# Fitting a nanobody to a Bacillota UPF0102 protein

The starting design was a 122-residue nanobody lying across the strands and a neighbouring helix of its target, the UPF0102 protein SAMN02745114_01579 from Bacillota. All structures and binding outcomes here were computed, not measured.

Target sequence: MNNKGRLAEMKAANYLREKGYCLIEHSYKSRFGEIDLIFEYKNFIVFVEVKARGENSIAEPREFVDEIKQKKIISTANLYMMQYKVKLQPRFDVIEVFLENNRIKSIKHLENAFSL

Starting nanobody: EVQLVESGGGVVQPGGSLRLSCAASGFTFSNYPMYWYRQAAGIERELIASISRQGSTMYVDSVKGRFTISRDNSENTMYLQMNSLRAEDTGLYYCARPGYISTDPYGPYTYWGQGTLVTVSS

This is the structural model for those sequences.
Amino acid sequence: MNNKGRLAEMKAANYLREKGYCLIEHSYKSRFGEIDLIFEYKNFIVFVEVKARGENSIAEPREFVDEIKQKKIISTANLYMMQYKVKLQPRFDVIEVFLENNRIKSIKHLENAFSL
Amino acid sequence: EVQLVESGGGVVQPGGSLRLSCAASGFTFSNYPMYWYRQAAGIERELIASISRQGSTMYVDSVKGRFTISRDNSENTMYLQMNSLRAEDTGLYYCARPGYISTDPYGPYTYWGQGTLVTVSS
Repeated sequence: MNNKGRLAEMKAANYLREKGYCLIEHSYKSRFGEIDLIFEYKNFIVFVEVKARGENSIAEPREFVDEIKQKKIISTANLYMMQYKVKLQPRFDVIEVFLENNRIKSIKHLENAFSL
Repeated sequence: EVQLVESGGGVVQPGGSLRLSCAASGFTFSNYPMYWYRQAAGIERELIASISRQGSTMYVDSVKGRFTISRDNSENTMYLQMNSLRAEDTGLYYCARPGYISTDPYGPYTYWGQGTLVTVSS
């Protein structure tokens, strides 16, 4: 993850915490992949992929996480749930953070962006 | 009983350094990510640094490159090394541990220490 991606992760974490999500882990890595943020919210454990867009990039089409990335995230989430004996219902979200001069321009939260 | 006790705050000139400590007890420290929050006068507490169970770190933009969060699981202690301090870094610094809704539905979402005061003045 590059410097803009790590900046976006912290901004996304603060955004979700203000909405009542409890950050329980971040930057969880496995041999299958990495999960940016993990929250507990109501009866869900929420695995969040953060997408960052910088001020110097051409605007990209909006995209969901592609199937290869989804499978890596799901495999990593399953390992997390096994390792820490998580009983909550998994949910997979995407947060898009649009940055301008390292400041938040906007945040878009896509709940249930993909599923098992 | 979960307890978090911060120390190491004080008065320092701009450009100076401080090292904050957070002594933890009443839980298995290594099983939790740990957080530093900062509260300036009249402002809500802001998450400024975090360290995962695996040792990965995140920082807000305003402190990245100047502050370093670390943990020593054998001593049940988290640290915040603060370098190149600025006047806007003045505030009350809290260490924090997440609460889990699934295991304590009536408890806090976050467990807090009492805070340690950092004053950066010329």

Numbering runs sequentially along each chain, without an antibody scheme. The binder's CDR1 loop met target Leu23 and Ile24, CDR2 followed target Glu25 to Lys29, and CDR3 reached target Ile24 and Glu40. The framework leaned against the target's helical Met10 and Arg17. Each step made swaps in the template, the best design so far.

## 1. Pro33Phe + Tyr35Ile

Per the model, binding after Pro33Phe + Tyr35Ile moved downward. In CDR1, Pro33 had rested on target Ile24, while Tyr35 hydrogen-bonded to the backbone of target Leu23. An isoleucine side chain cannot make that bond, but the variant could not be placed reliably, and neither swap could be singled out.

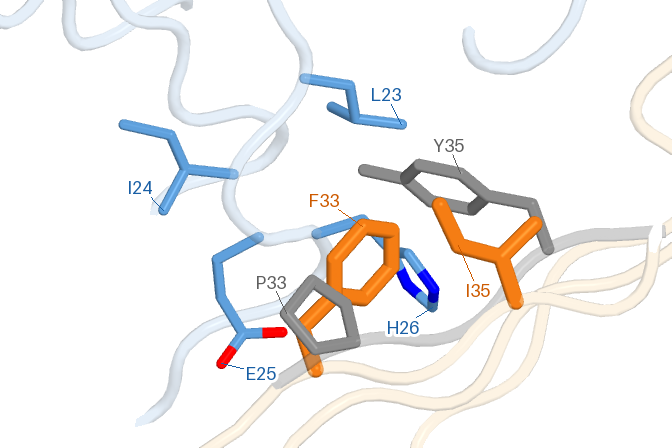
Pro33Phe + Tyr35Ile beside target Leu23 and Ile24, with old side chains gray, new ones orange and target residues blue. Only one of the repeated predictions is pictured each time, with dashes for its possible hydrogen bonds; the text follows the consensus of the predictions, so the two can differ.

## 2. Gln54Lys

The takeaway for Gln54Lys was that predicted binding deteriorated. CDR2's Gln54 had lain against target Tyr28 and bonded to the backbone of target Lys29. Positive charge near that lysine may have been unwelcome, though the new pose was uncertain.

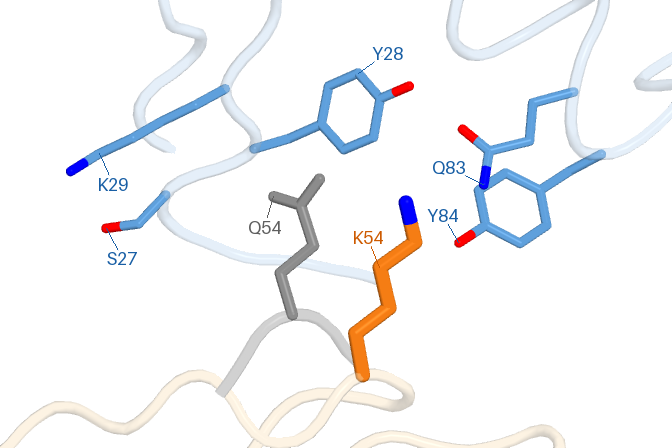
Gln54Lys near target Tyr28 and Lys29.

## 3. Ser52Arg + Tyr109Phe

Ser52Arg + Tyr109Phe was worth a look because it impaired modelled binding. CDR2's Ser52 had nestled against target His26, bonding through its own backbone, whereas CDR3's Tyr109 had no lasting contact. No dependable pose emerged, but crowding by the long arginine seemed the likelier cause.

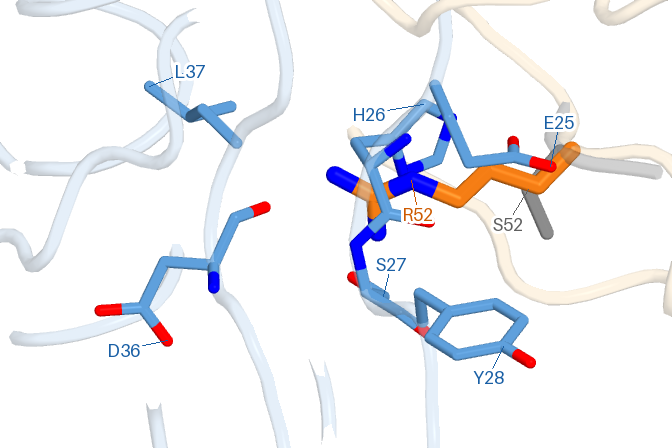
Ser52Arg laid onto the earlier pose, near target Glu25, His26 and Ser27.

## 4. Arg53Leu

The Arg53Leu swap compromised predicted affinity. CDR2's Arg53 had formed a salt bridge with target Glu25, hydrogen-bonded to target Tyr80 and leaned on target Tyr84. Leucine's inability to make polar side-chain contacts probably mattered, although its placement was unresolved.

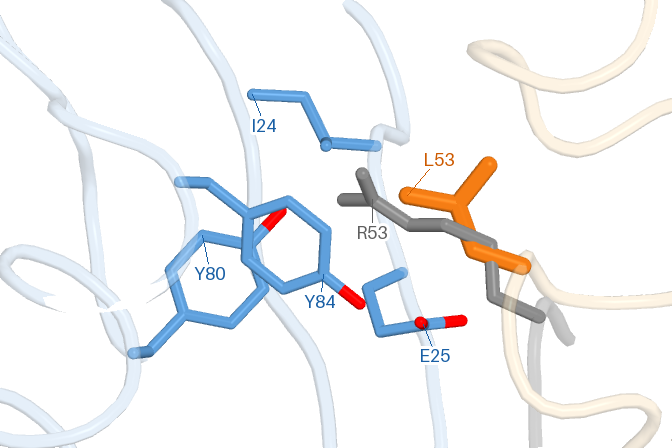
Arg53Leu among target Glu25, Tyr80 and Tyr84.

## 5. Tyr35Trp + Ser56Asp

With Tyr35Trp + Ser56Asp in place, the binder was predicted to roughly match the template. Trp35 lay against target Leu23 without tyrosine's hydrogen bond, and binder Ser52 lost its bond to target His26. CDR2 position 56, previously peripheral, gained a salt bridge to target Lys29. Gains and losses may have cancelled.

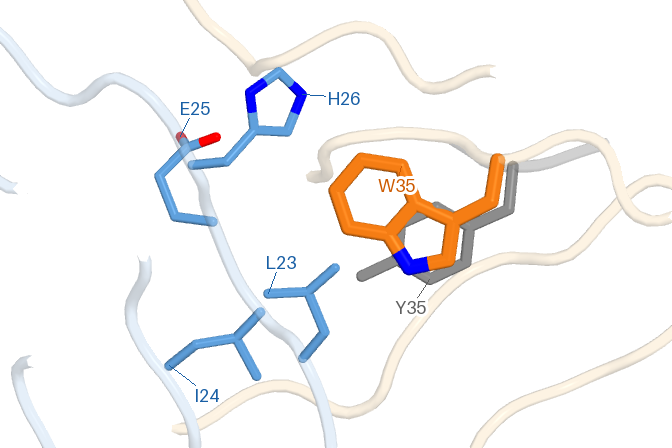
Tyr35Trp beside target Leu23 and Ile24.

## 6. Ser56Ile

Modelled binding after Ser56Ile moved neither up nor down appreciably. Serine had grazed target His26 and Ser27, while isoleucine settled against target Ser27 and Lys29. The extra packing brought no evident benefit, and the starting design remained the template.

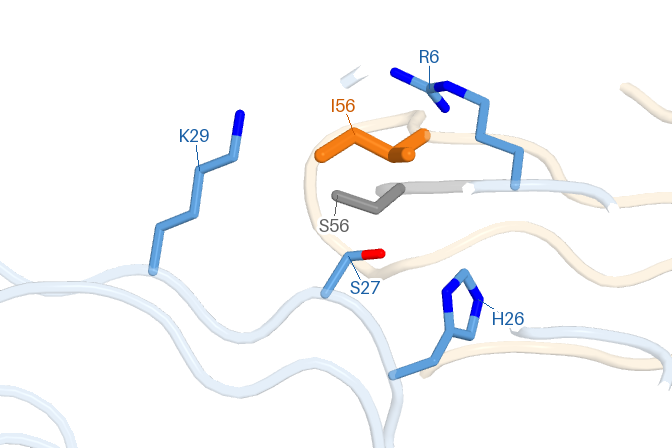
Ser56Ile near target His26, Ser27 and Lys29.

## 7. Pro33Leu + Tyr100Ile

For Pro33Leu + Tyr100Ile, the takeaway was that predicted binding improved greatly, and both swaps entered the template. Where proline had met only target Ile24, Leu33 spanned target Leu23 through His26. CDR3's Ile100 kept tyrosine's contact with target Ile24. Binder Ser52 gained a bond to target Glu25, though some framework packing disappeared. Leucine's longer nonpolar reach plausibly helped, but the swaps were not separated.

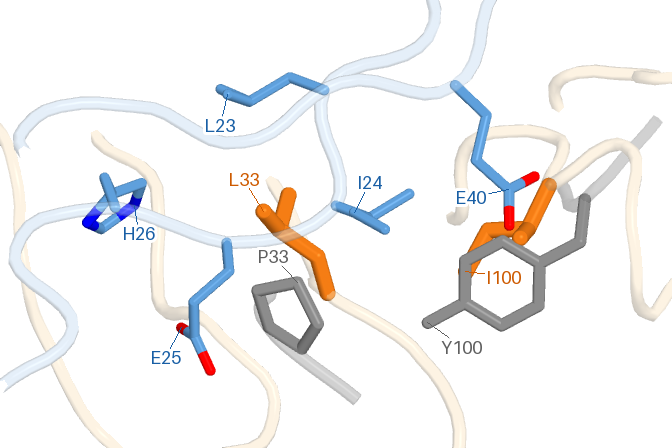
Pro33Leu + Tyr100Ile with target Leu23 through His26 and Glu40.

## 8. Ile100Leu + Ile101Pro

Ile100Leu + Ile101Pro deserved a look because it hardly moved computed binding. Leu100 only skimmed target Ile24, where isoleucine had packed. Pro101 met target Cys22 but, lacking a backbone NH, gave up isoleucine's bond to target Glu40. The template stayed unchanged.

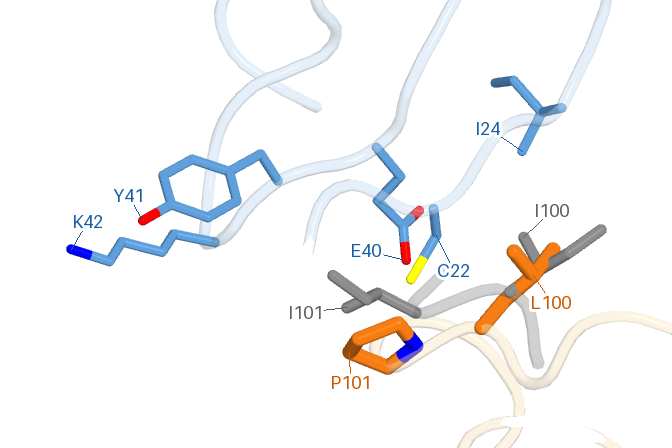
Ile100Leu + Ile101Pro near target Cys22, Ile24 and Glu40.

## 9. Arg53Trp

The Arg53Trp swap severely compromised expected affinity. In this template, Arg53 had bonded to target Tyr80 and rested against target Tyr84. A rigid, bulky ring may have fitted poorly there, but no trustworthy pose was available to confirm it.

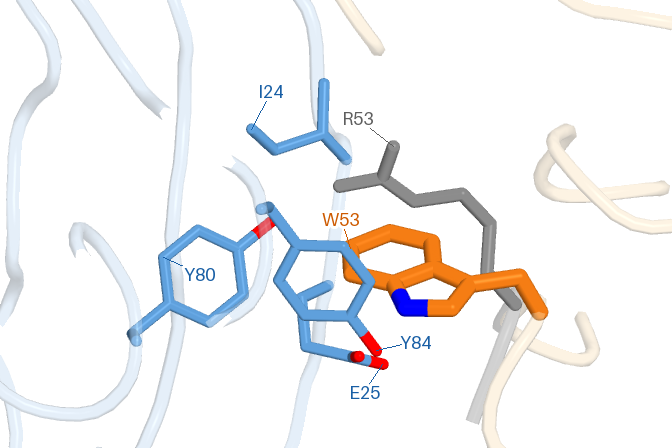
Arg53Trp laid onto the earlier pose, beside target Glu25, Tyr80 and Tyr84.

## 10. Ile101Pro

With Ile101Pro alone, the binder was predicted to outbind the template, and replaced it. Isoleucine had bonded through its backbone to target Glu40 and touched target Tyr41; proline merely brushed target Cys22 and Glu40. The contacts did not explain the gain, though proline may have stiffened CDR3. Comparison with step 8 suggested that Leu100 had cancelled this benefit.

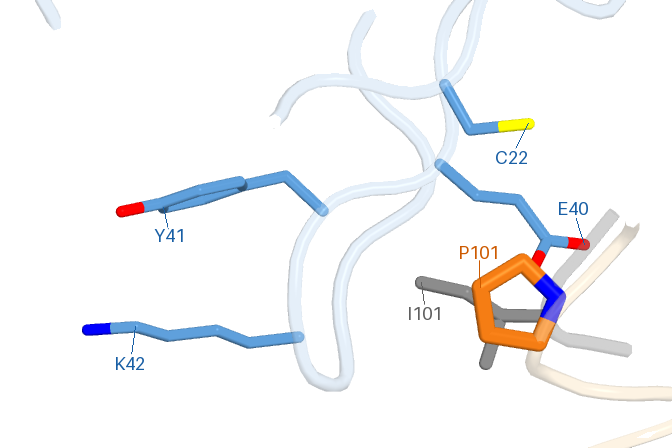
Ile101Pro beside target Cys22, Glu40 and Tyr41.

## 11. Leu33Pro + Pro101Gly

Per the model, binding after Leu33Pro + Pro101Gly fell steeply. Leucine's broad strand coverage shrank to glancing contact with target Ile24 and Glu25. Gly101 restored the backbone bond to target Glu40, but lost packing, a floppier loop or both apparently outweighed it.

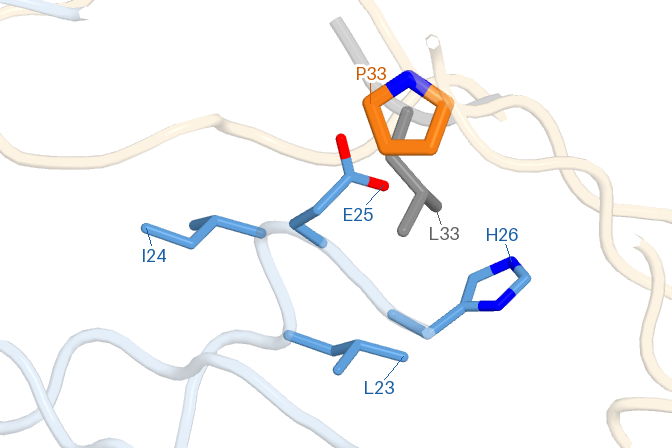
Leu33Pro against target Leu23 through His26.

## 12. Tyr35Ile + Ile51Leu + Ile100Leu

The upshot of Tyr35Ile + Ile51Leu + Ile100Leu was that predicted binding deteriorated. Binder positions 35 and 51 made only faint contact before and after. Leu100 again loosened the hold on target Ile24, while hydrogen bonds from binder Tyr37 to target Arg17 and binder Ser102 to target Glu40 vanished. Any of these losses could have contributed.

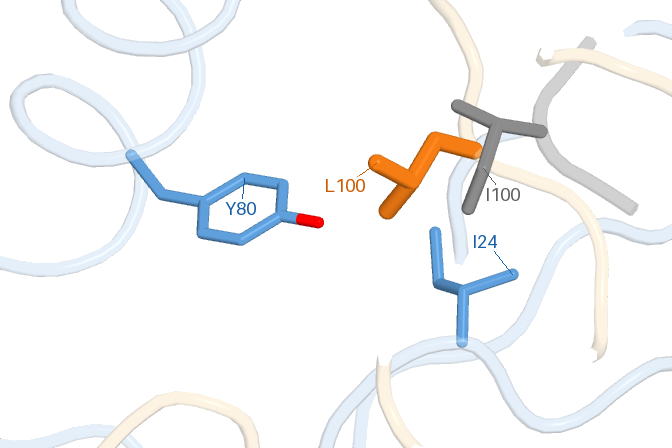
Ile100Leu near target Ile24 and Tyr80, with the old binder laid onto the new pose.

## 13. Ser50Thr

Ser50Thr merited attention because it improved modelled binding, and it joined the template. This CDR2 position kept its hydrogen bond to target His26, and binder Ser52 regained its backbone bond to the same histidine. Threonine retains the hydroxyl and adds a branch that favors extended backbones, which perhaps steadied this segment.

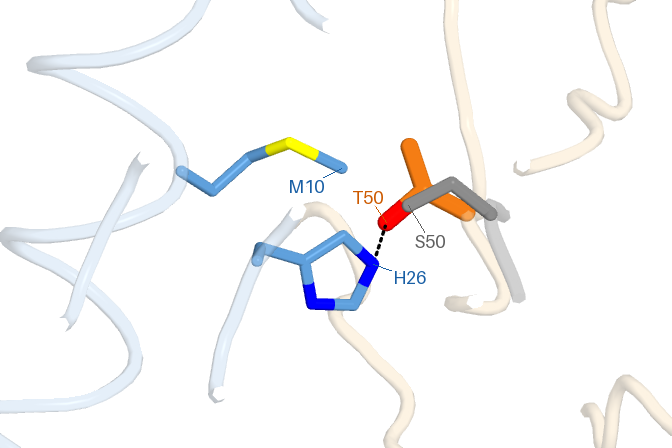
Ser50Thr near target Met10 and His26.

## 14. Asn31Arg + Tyr32Phe + Arg53Ser

The Asn31Arg + Tyr32Phe + Arg53Ser swaps boosted predicted affinity and were all carried forward. Unlike asparagine, CDR1's Arg31 reached target Tyr84, while binder position 32 still made no stable contact. Ser53 gave up arginine's salt bridge and tyrosine contacts but hydrogen-bonded to target Glu25 through both backbone and side chain. Arg31 and Ser53 may have divided the old arginine's work, though no swap was isolated.

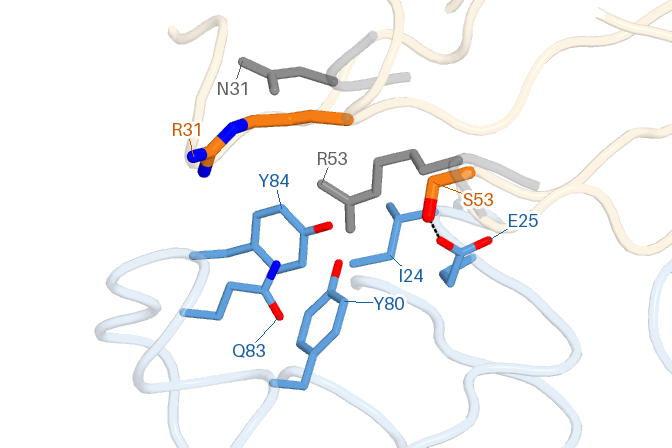
Asn31Arg + Arg53Ser near target Glu25, Tyr80 and Tyr84.

## 15. Leu33Pro + Ile51Leu + Pro98Leu

With Leu33Pro + Ile51Leu + Pro98Leu in place, the binder was expected to underperform the template by a wide margin. Pro33 held only target Glu25, Leu51 stayed marginal, and CDR3's Leu98 turned a light touch on target Leu23 into packing. Bonds to target Arg17 and Glu40 were lost elsewhere. The echo of step 11 implicated losing Leu33, without proving it.

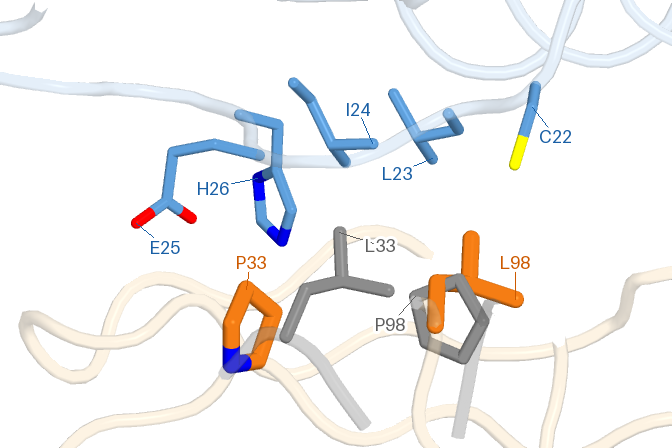
Leu33Pro + Pro98Leu along target Cys22 through His26.

## 16. Arg31Asn + Thr50Ser + Ser53Arg

Computed binding after Arg31Asn + Thr50Ser + Ser53Arg moved downward. Arg53 recovered its salt bridge to target Glu25, but Asn31 let go of target Tyr84. Ser50 still bonded to target His26, while binder Ser52 lost its backbone bond there, consistent with threonine having supported it.

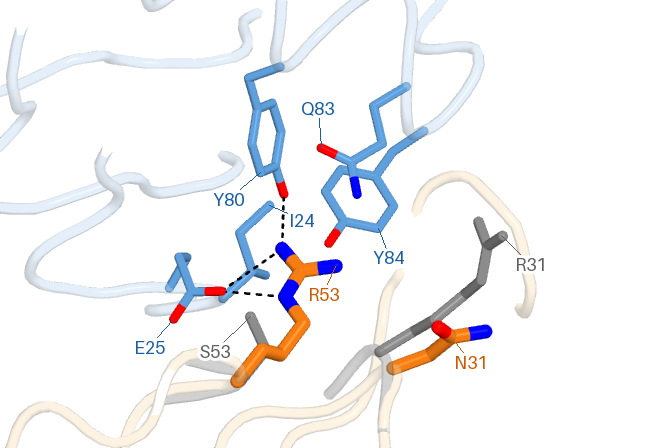
Arg31Asn + Ser53Arg beside target Glu25, Tyr80 and Tyr84.

## 17. Arg31Glu + Leu33Gln + Ile51Met

The takeaway for Arg31Glu + Leu33Gln + Ile51Met was that predicted binding deteriorated sharply. Contacts alone did not explain it: Glu31 still met target Tyr84 and added a backbone bond, Gln33 covered the same stretch as leucine, and Met51 remained peripheral. Burying a polar amide at position 33, or reversing the charge at 31, may have been costly.

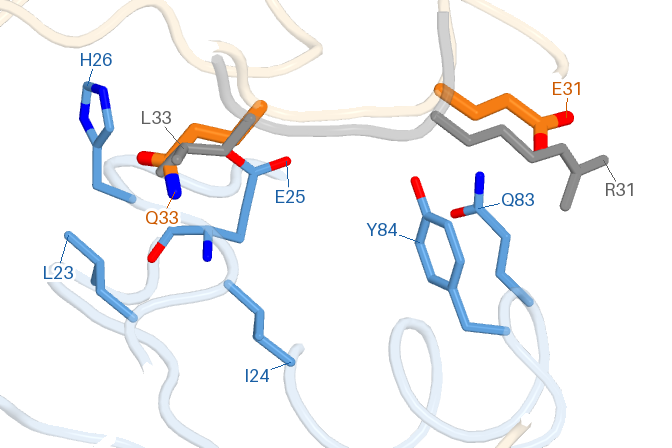
Arg31Glu + Leu33Gln with target Leu23 through His26 and Tyr84.

## What this target wants

The best design came from step 14 and was predicted to bind far better than the start, with a confidently modelled interface. It carried Asn31Arg + Tyr32Phe + Pro33Leu + Ser50Thr + Arg53Ser + Tyr100Ile + Ile101Pro.

Final nanobody: EVQLVESGGGVVQPGGSLRLSCAASGFTFSRFLMYWYRQAAGIERELIATISSQGSTMYVDSVKGRFTISRDNSENTMYLQMNSLRAEDTGLYYCARPGIPSTDPYGPYTYWGQGTLVTVSS

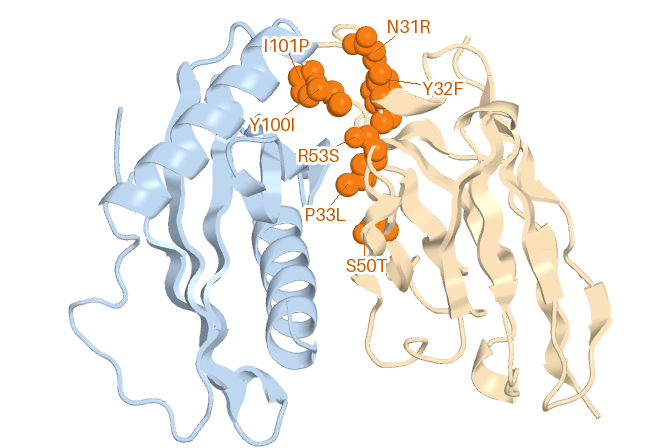
The final complex, with the target pale blue, the binder pale orange and side chains that differ from the start as orange spheres.

The predictions favored nonpolar packing along target Leu23 to His26, surrounded by hydrogen bonds. On the binder, that meant leucine at 33 and isoleucine at 100 over target Ile24, with threonine at 50 and a small serine at 52 against target His26. Position 53 suited a polar partner for target Glu25, best as serine alongside Arg31 on target Tyr84. Glutamine was preferred to lysine at 54, and proline was favored at 101. Binder Tyr35, Tyr37 and Ser102 supplied bonds to target Leu23, Arg17 and Glu40 respectively, while binder Leu47 and Met58 covered target Met10.

The predictions disfavored leucine or tryptophan at binder position 53 and leucine at 100. Proline, phenylalanine or glutamine at 33 and arginine at 52 also appeared in poorer designs, though always alongside other swaps. Extra contacts alone, as at position 56, did not ensure better predicted binding.